# Mutating a minibinder against a Bacteroidota RidA family protein

The target is a RidA family protein from Bacteroidota.

Target sequence: MKRTIRASQDNSSGTPFTPGVEAGGFVFISGQICQVFNTVTLRKDNITMETTQVMENLGAVLKGADLGYEHLVKCTIYITNLQYYAEVNRVYQTYFTVGDPPARETLGVKDLPRGVNVMISAIAYKG

Starting binder sequence: GKGRPTEADIRRVAKKIDSSQTYYEDNRLVVQDRKTGEKLVFSVKDEDEFLEIHFKIRVAAAQ

Folding the sequences together gives this model.
Amino acid sequence: MKRTIRASQDNSSGTPFTPGVEAGGFVFISGQICQVFNTVTLRKDNITMETTQVMENLGAVLKGADLGYEHLVKCTIYITNLQYYAEVNRVYQTYFTVGDPPARETLGVKDLPRGVNVMISAIAYKG
Amino acid sequence: GKGRPTEADIRRVAKKIDSSQTYYEDNRLVVQDRKTGEKLVFSVKDEDEFLEIHFKIRVAAAQ
């Protein structure tokens, strides 16, 4: 059966998507952007700040399933300009200090929701 | 903390990192507990130092 996964502090409602969905030992995580939980604030003054907030939001959803970054098996990174690739990588890699990082793809896209520059969707496996 | 993080600070923060949200703001590294909202705040010179310290914290947490 499928189960809704949400960060413990995320009190959003009425959106047409679920932050995370658990099914069959996997957790499918909606694309995370740099929105600060429970606010309308987008932390995007620079790519380092933006990517950090995205990764922290991803971790918060994982924690909602009692998982960590080490449980990620796939990440898809969307950026609005490939010039950001190196800086996004610098931030991203700080979160994978144990074991191998997940499978990954990165796409340059024209636009992302709310005018952000970085979005990451992911799949975790509970084992 | 109000100053630059010490080795003891890094080890202390490492114990909290997985239950917290970490961010850079105004030459600060902020670690905020997701449940309580309590913040640990340290000075950093810039984004590069933020990333350096953040990485050290996550390495320490993995030990």

Every structure and every change in binding described here is a prediction, not a measurement.

## Round 1: K35D

With K35D, predicted binding is stronger. The binder's K35 sits in a loop and only grazes Q9 of the target, whereas aspartate in its place makes a hydrogen bond to the target's S8. A short carboxylate is a good acceptor for a serine hydroxyl, so the gain probably comes from trading a long, flexible side chain for one with a defined partner. This design becomes the running best.

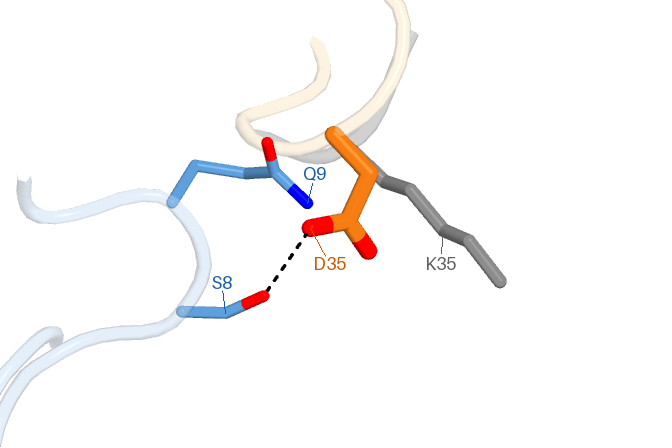
K35D near target residues S8 and Q9, with the old side chain in gray, the new one in orange and the target's residues in blue. The close-ups each come from a single predicted structure, whose polar contacts are dashed; the text follows the consensus of the predictions, so the two can differ.

## Round 2: H54N

H54N sharply reduces predicted binding. H54, on the binder's second helix, rests against the target's Y95, and with asparagine there the complex cannot be modelled with confidence. Asparagine keeps some of histidine's hydrogen-bonding ability but has no ring, which suggests that the flat surface offered to the tyrosine is what matters. H54 stays.

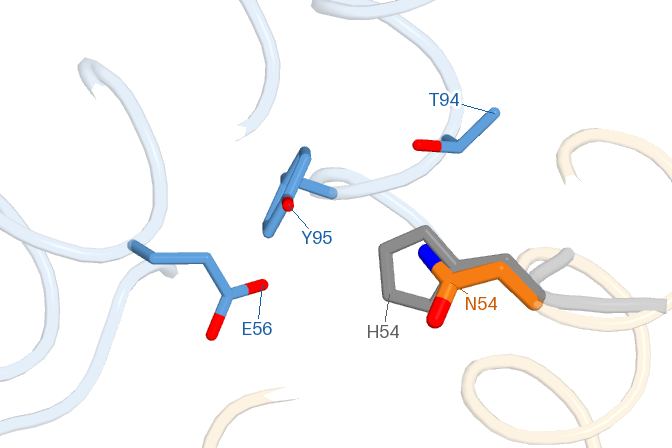
H54N near target residues E56, T94 and Y95, with the variant laid onto the earlier design's pose.

## Round 3: Q21N

Predicted affinity rises with Q21N. On the binder's first strand, Q21 brushes the target's F37, Q53 and E56 without engaging any of them firmly. Asparagine carries the same amide on a chain shorter by a methylene, and it forms a hydrogen bond to Q53. The shorter reach apparently puts the amide where it can be used. N21 joins D35 in the running best.

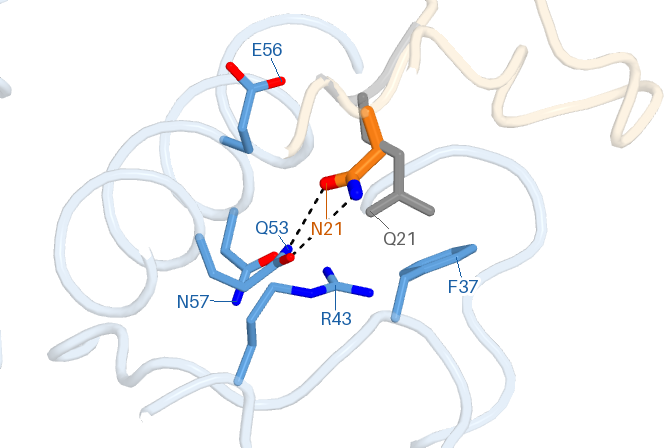
Q21N with target residues F37, R43, Q53, E56 and N57.

## Round 4: D18T

D18T underperforms badly in silico. The binder's D18 lies in a loop, in only glancing contact with the target's K63 and Y69, yet the threonine variant has no reliable placement on the target. Such light contacts do not explain so large a loss. Aspartate may shape the loop leading into the first strand, or feel a longer-range attraction to K63. It is retained.

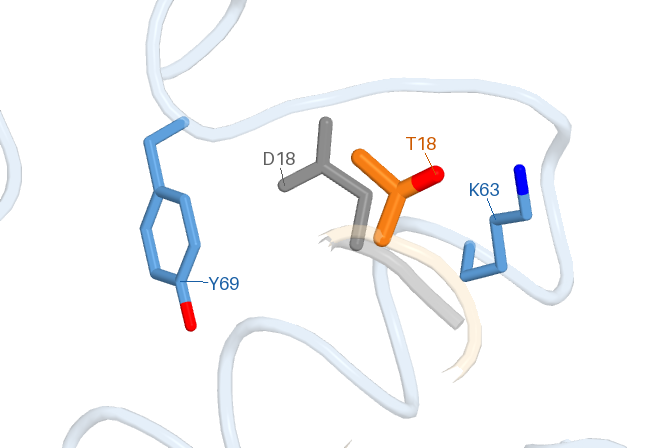
D18T near target residues K63 and Y69, with the variant superposed on the earlier design's pose.

## Round 5: H54T

Predicted binding is much weaker with H54T. In the running best, the binder's H54 lies against both T94 and Y95 of the target. Threonine instead touches the target's E56, and the binder as a whole adopts a different pose. As with asparagine, a smaller polar residue does not stand in for histidine, strengthening the inference that the ring helps seat this helix. The mutation is dropped.

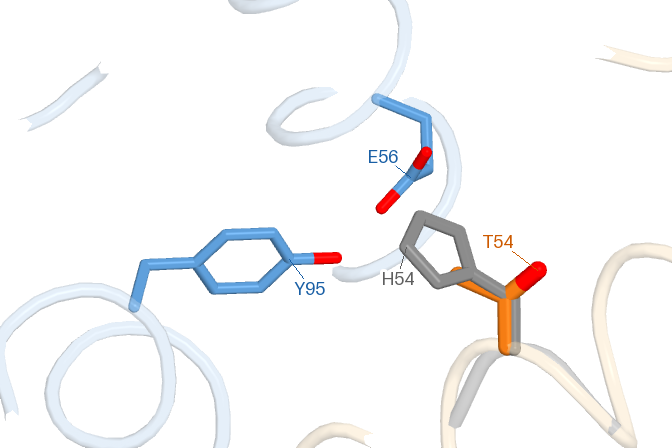
H54T with target residues E56 and Y95, with the old binder laid onto the new pose.

## Round 6: T22Q

T22Q makes predicted affinity fall steeply. T22, on the binder's first strand, hydrogen-bonds through its backbone to the target's E56, and the glutamine variant gives no trustworthy model of the complex. Glutamine has the same backbone atoms, so the effect is presumably indirect. Threonine's β-branched side chain favors an extended strand and may hold the backbone in position for that bond. T22 remains.

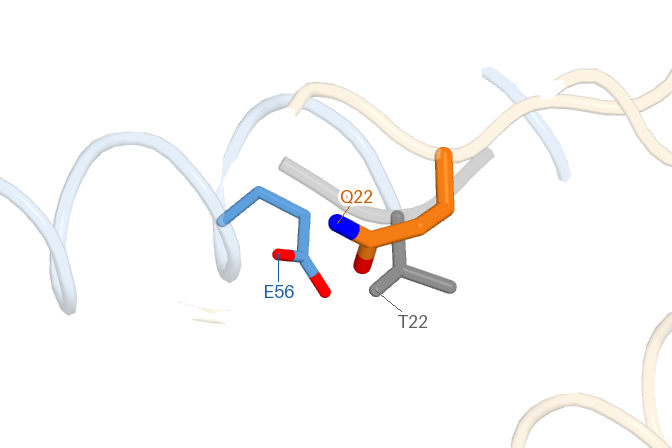
T22Q beside target residue E56.

## Round 7: F50L

With F50L, predicted binding is greatly reduced. F50 projects from the binder's second helix onto the target's T52, and once it becomes leucine the binder's position is uncertain. Leucine is hydrophobic and well suited to a helix, so those properties alone seem insufficient. The broad aromatic face may be needed to cover T52, or to support the binder's own fold. The running best keeps F50.

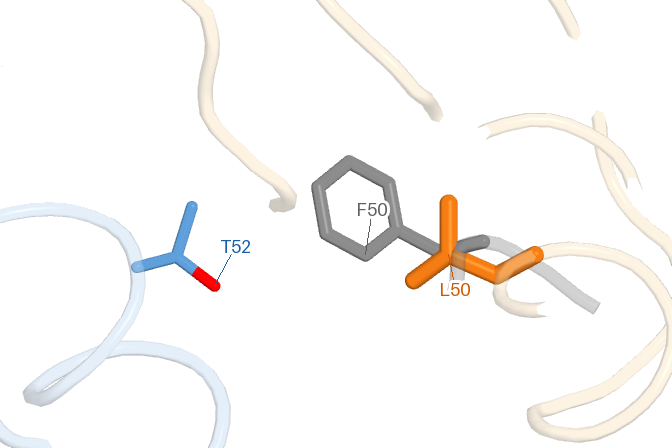
F50L near target residue T52, with the variant overlaid on the earlier design's pose.

## Round 8: F50V

F50V also underperforms by a wide margin in silico. Again the phenylalanine that covers the target's T52 is removed, and again no dependable binding arrangement emerges. Valine is smaller than leucine and less comfortable in a helix. Taken together, the two substitutions suggest that this binder position needs the size and shape of the ring, so F50 is left in place.

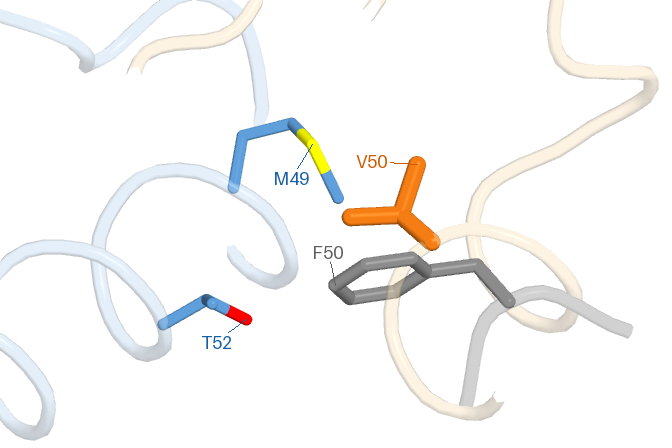
F50V with target residues M49 and T52.

## Round 9: D35N

Predicted affinity drops sharply with D35N. The binder's D35 is the loop residue that hydrogen-bonds to the target's S8, and the asparagine variant cannot be placed with any certainty. The side chains are nearly the same shape, but a neutral amide is a weaker acceptor than a carboxylate. Since aspartate also outperforms lysine in silico, negative charge looks important here, and D35 is kept.

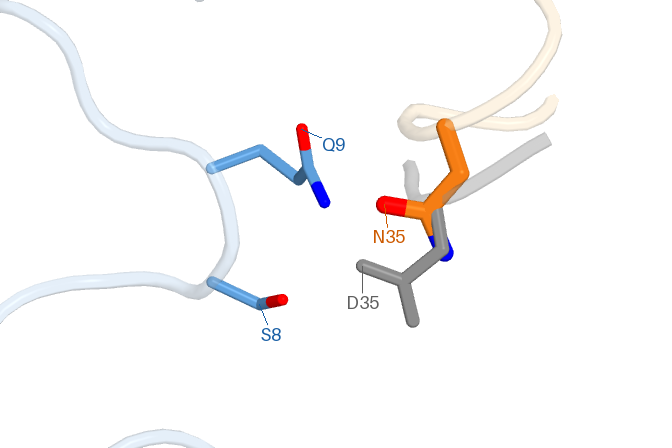
D35N near target residues S8 and Q9.

## Round 10: E25P

E25P leaves predicted binding far weaker. E25, on the binder's first strand, forms a salt bridge with the target's R43 in the starting design, but in the running best the two hardly meet. The proline variant yields no convincing complex. Losing so faint a contact is an unlikely cause. More plausibly, proline disturbs the strand, since it lacks a backbone NH and restricts backbone angles. E25 stays.

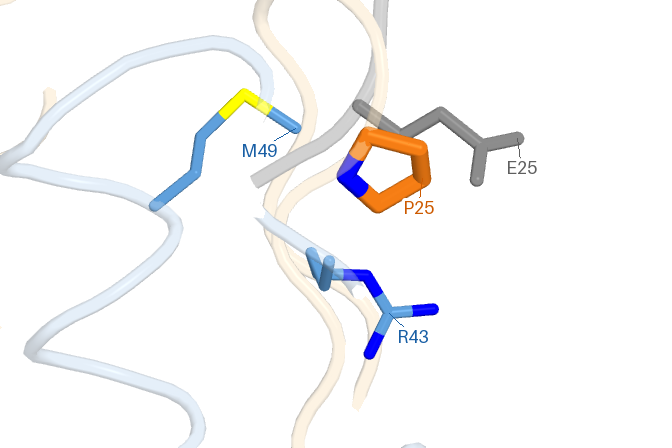
E25P near target residues R43 and M49, with the variant laid onto the earlier design's pose.

## Round 11: D48Y

Predicted binding is heavily reduced by D48Y. From the binder's second helix, D48 makes a salt bridge with the target's R90. With tyrosine there, the pose is too uncertain to interpret. Tyrosine can stack against arginine, but it cannot supply the opposite charge and needs much more room, and either difference could account for the loss. The mutation is not carried forward.

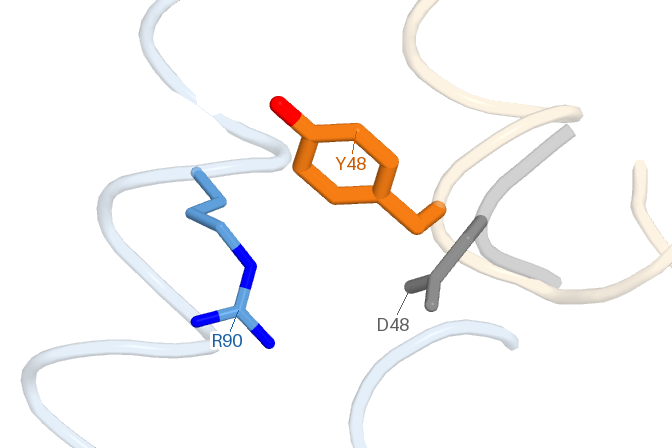
D48Y beside target residue R90.

## Round 12: F55D

With F55D, predicted affinity falls a long way. F55, also on the binder's second helix, lies across the target's T94 and T97. Aspartate still touches T94 but no longer reaches T97. It probably covers too little of this surface, while placing a charge that is costly to desolvate where it has no evident partner. The running best is unchanged.

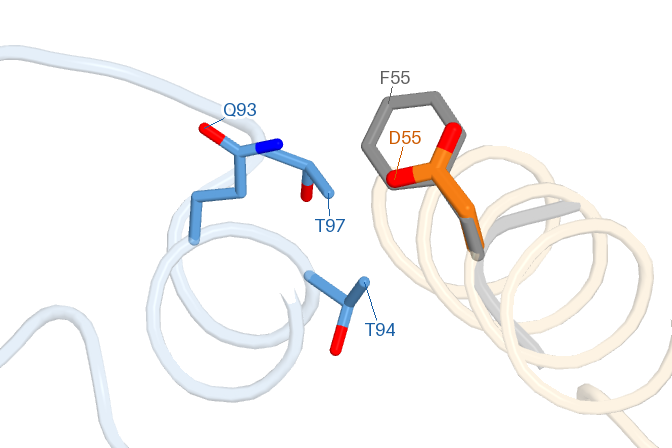
F55D with target residues Q93, T94 and T97.

## Round 13: R34Q

R34Q strongly underperforms in silico. The binder's R34, next to D35 in the loop, leans on the target's A60, and the glutamine variant has no well-determined pose. Arginine's long aliphatic stem can cover an alanine in a way that glutamine may not match. Its charge could also matter, although the contact with A60 cannot tell us that. R34 is retained.

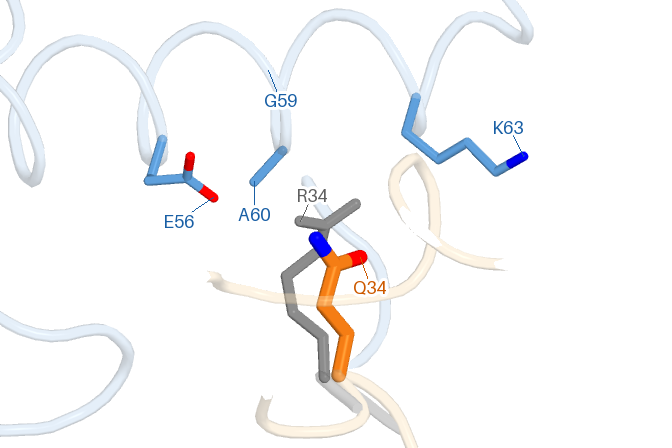
R34Q near target residues E56, G59, A60 and K63, with the variant superposed on the earlier design's pose.

## Round 14: F55R

Predicted binding is improved by F55R. The binder gives up the phenylalanine's packing against the target's T94 and T97, and arginine instead hydrogen-bonds to the backbone of the target's Q93. Elsewhere, the binder's E47 now sits near the target's E87, a pairing of like charges that is evidently tolerated.

So position 55 need not be aromatic. Arginine is long and can donate to a backbone carbonyl, whereas aspartate is short and would be repelled by one, which may explain their opposite outcomes. R55 enters the running best alongside N21 and D35.

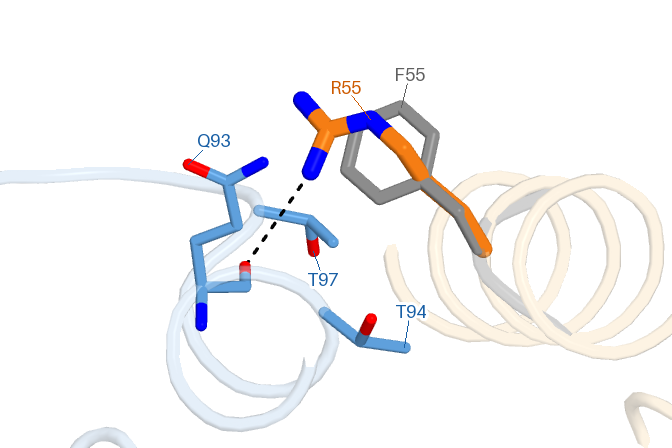
F55R with target residues Q93, T94 and T97.

## Round 15: K16A

With K16A, predicted binding is much weaker. K16 belongs to the binder's first helix and has no persistent contact with the target, yet the alanine variant cannot be confidently positioned. The contacts offer no explanation; an effect on the binder's own structure or overall charge is possible. K16 stays.

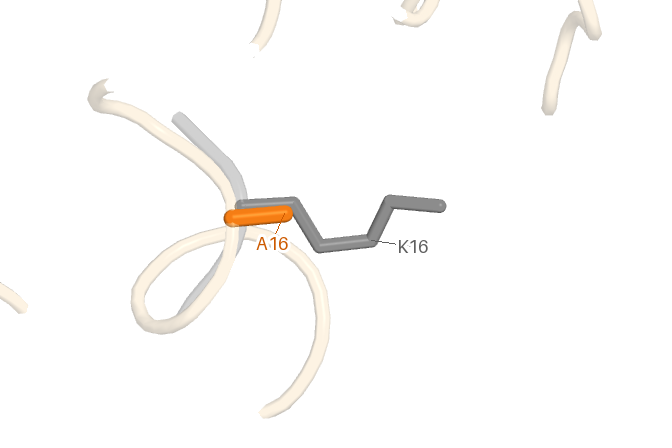
K16A, with the variant laid onto the earlier design's pose and no target residue close enough to be drawn.

## Round 16: Y24A

Y24A causes a large fall in predicted affinity. Y24, on the binder's first strand, sits against the target's M49, which alanine scarcely reaches. The binder's H54 also loses its contact with the target's T94. Aromatic rings pair well with methionine, and removing this one seems both to uncover M49 and to loosen the fit of the second helix. Y24 is kept.

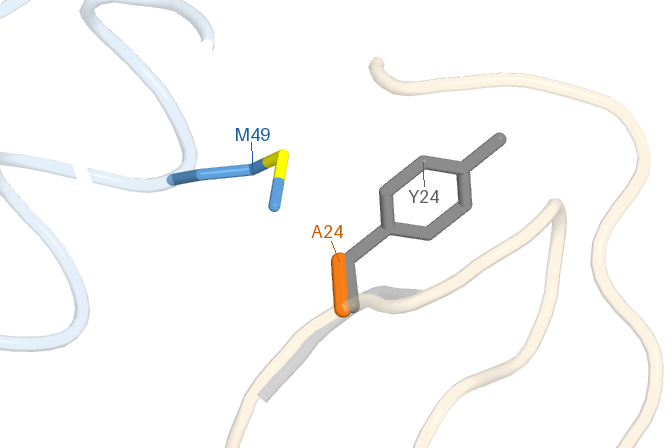
Y24A beside target residue M49.

## What the target wants from a binder

The best design overall comes from round 14 and carries Q21N, K35D and F55R. Its predicted binding is far stronger than that of the starting design, and its interface is modelled with confidence.

Final binder sequence: GKGRPTEADIRRVAKKIDSSNTYYEDNRLVVQDRDTGEKLVFSVKDEDEFLEIHRKIRVAAAQ

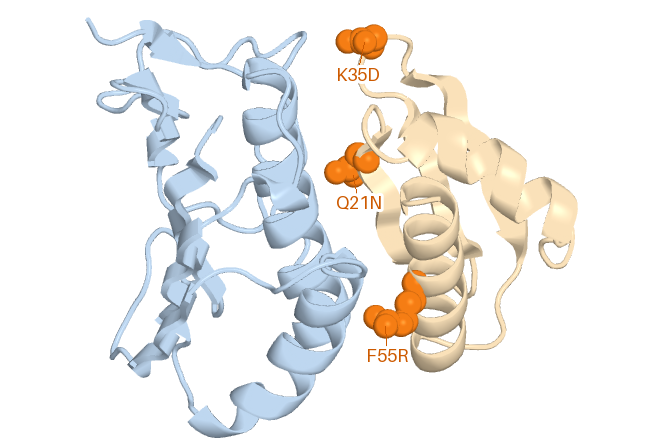
The whole final complex, with the target in pale blue, the binder in pale orange and the side chains that differ from the start as orange spheres.

The predictions favor rings at the central packing positions: the binder's Y24 on the target's M49, F50 on T52, and H54 on T94 and Y95. Around these they favor polar side chains of suitable reach and charge. These are a short amide at binder position 21 for the target's Q53, aspartate at 35 for S8, aspartate at 48 for R90, and a long donor such as arginine at 55 for the Q93 backbone. They also favor keeping the binder's T22, whose backbone bonds to E56, and R34, which covers A60.

Other binder residues contribute in the model but were never mutated, so their preferences are untested. Y23 lies against the target's R43, E47 hydrogen-bonds to N46, and L51 nestles among T48, R90 and V91. R58 forms a salt bridge with E56, while V59 and A62 meet T97 and V98, respectively.

The predictions argue against shrinking the rings at binder positions 24, 50 and 54, replacing the acids at 35 and 48, putting aspartate at 55, or introducing proline into the first strand at 25. They also caution against treating residues with little target contact as free to change, since mutating either K16 or D18 sharply reduces predicted binding.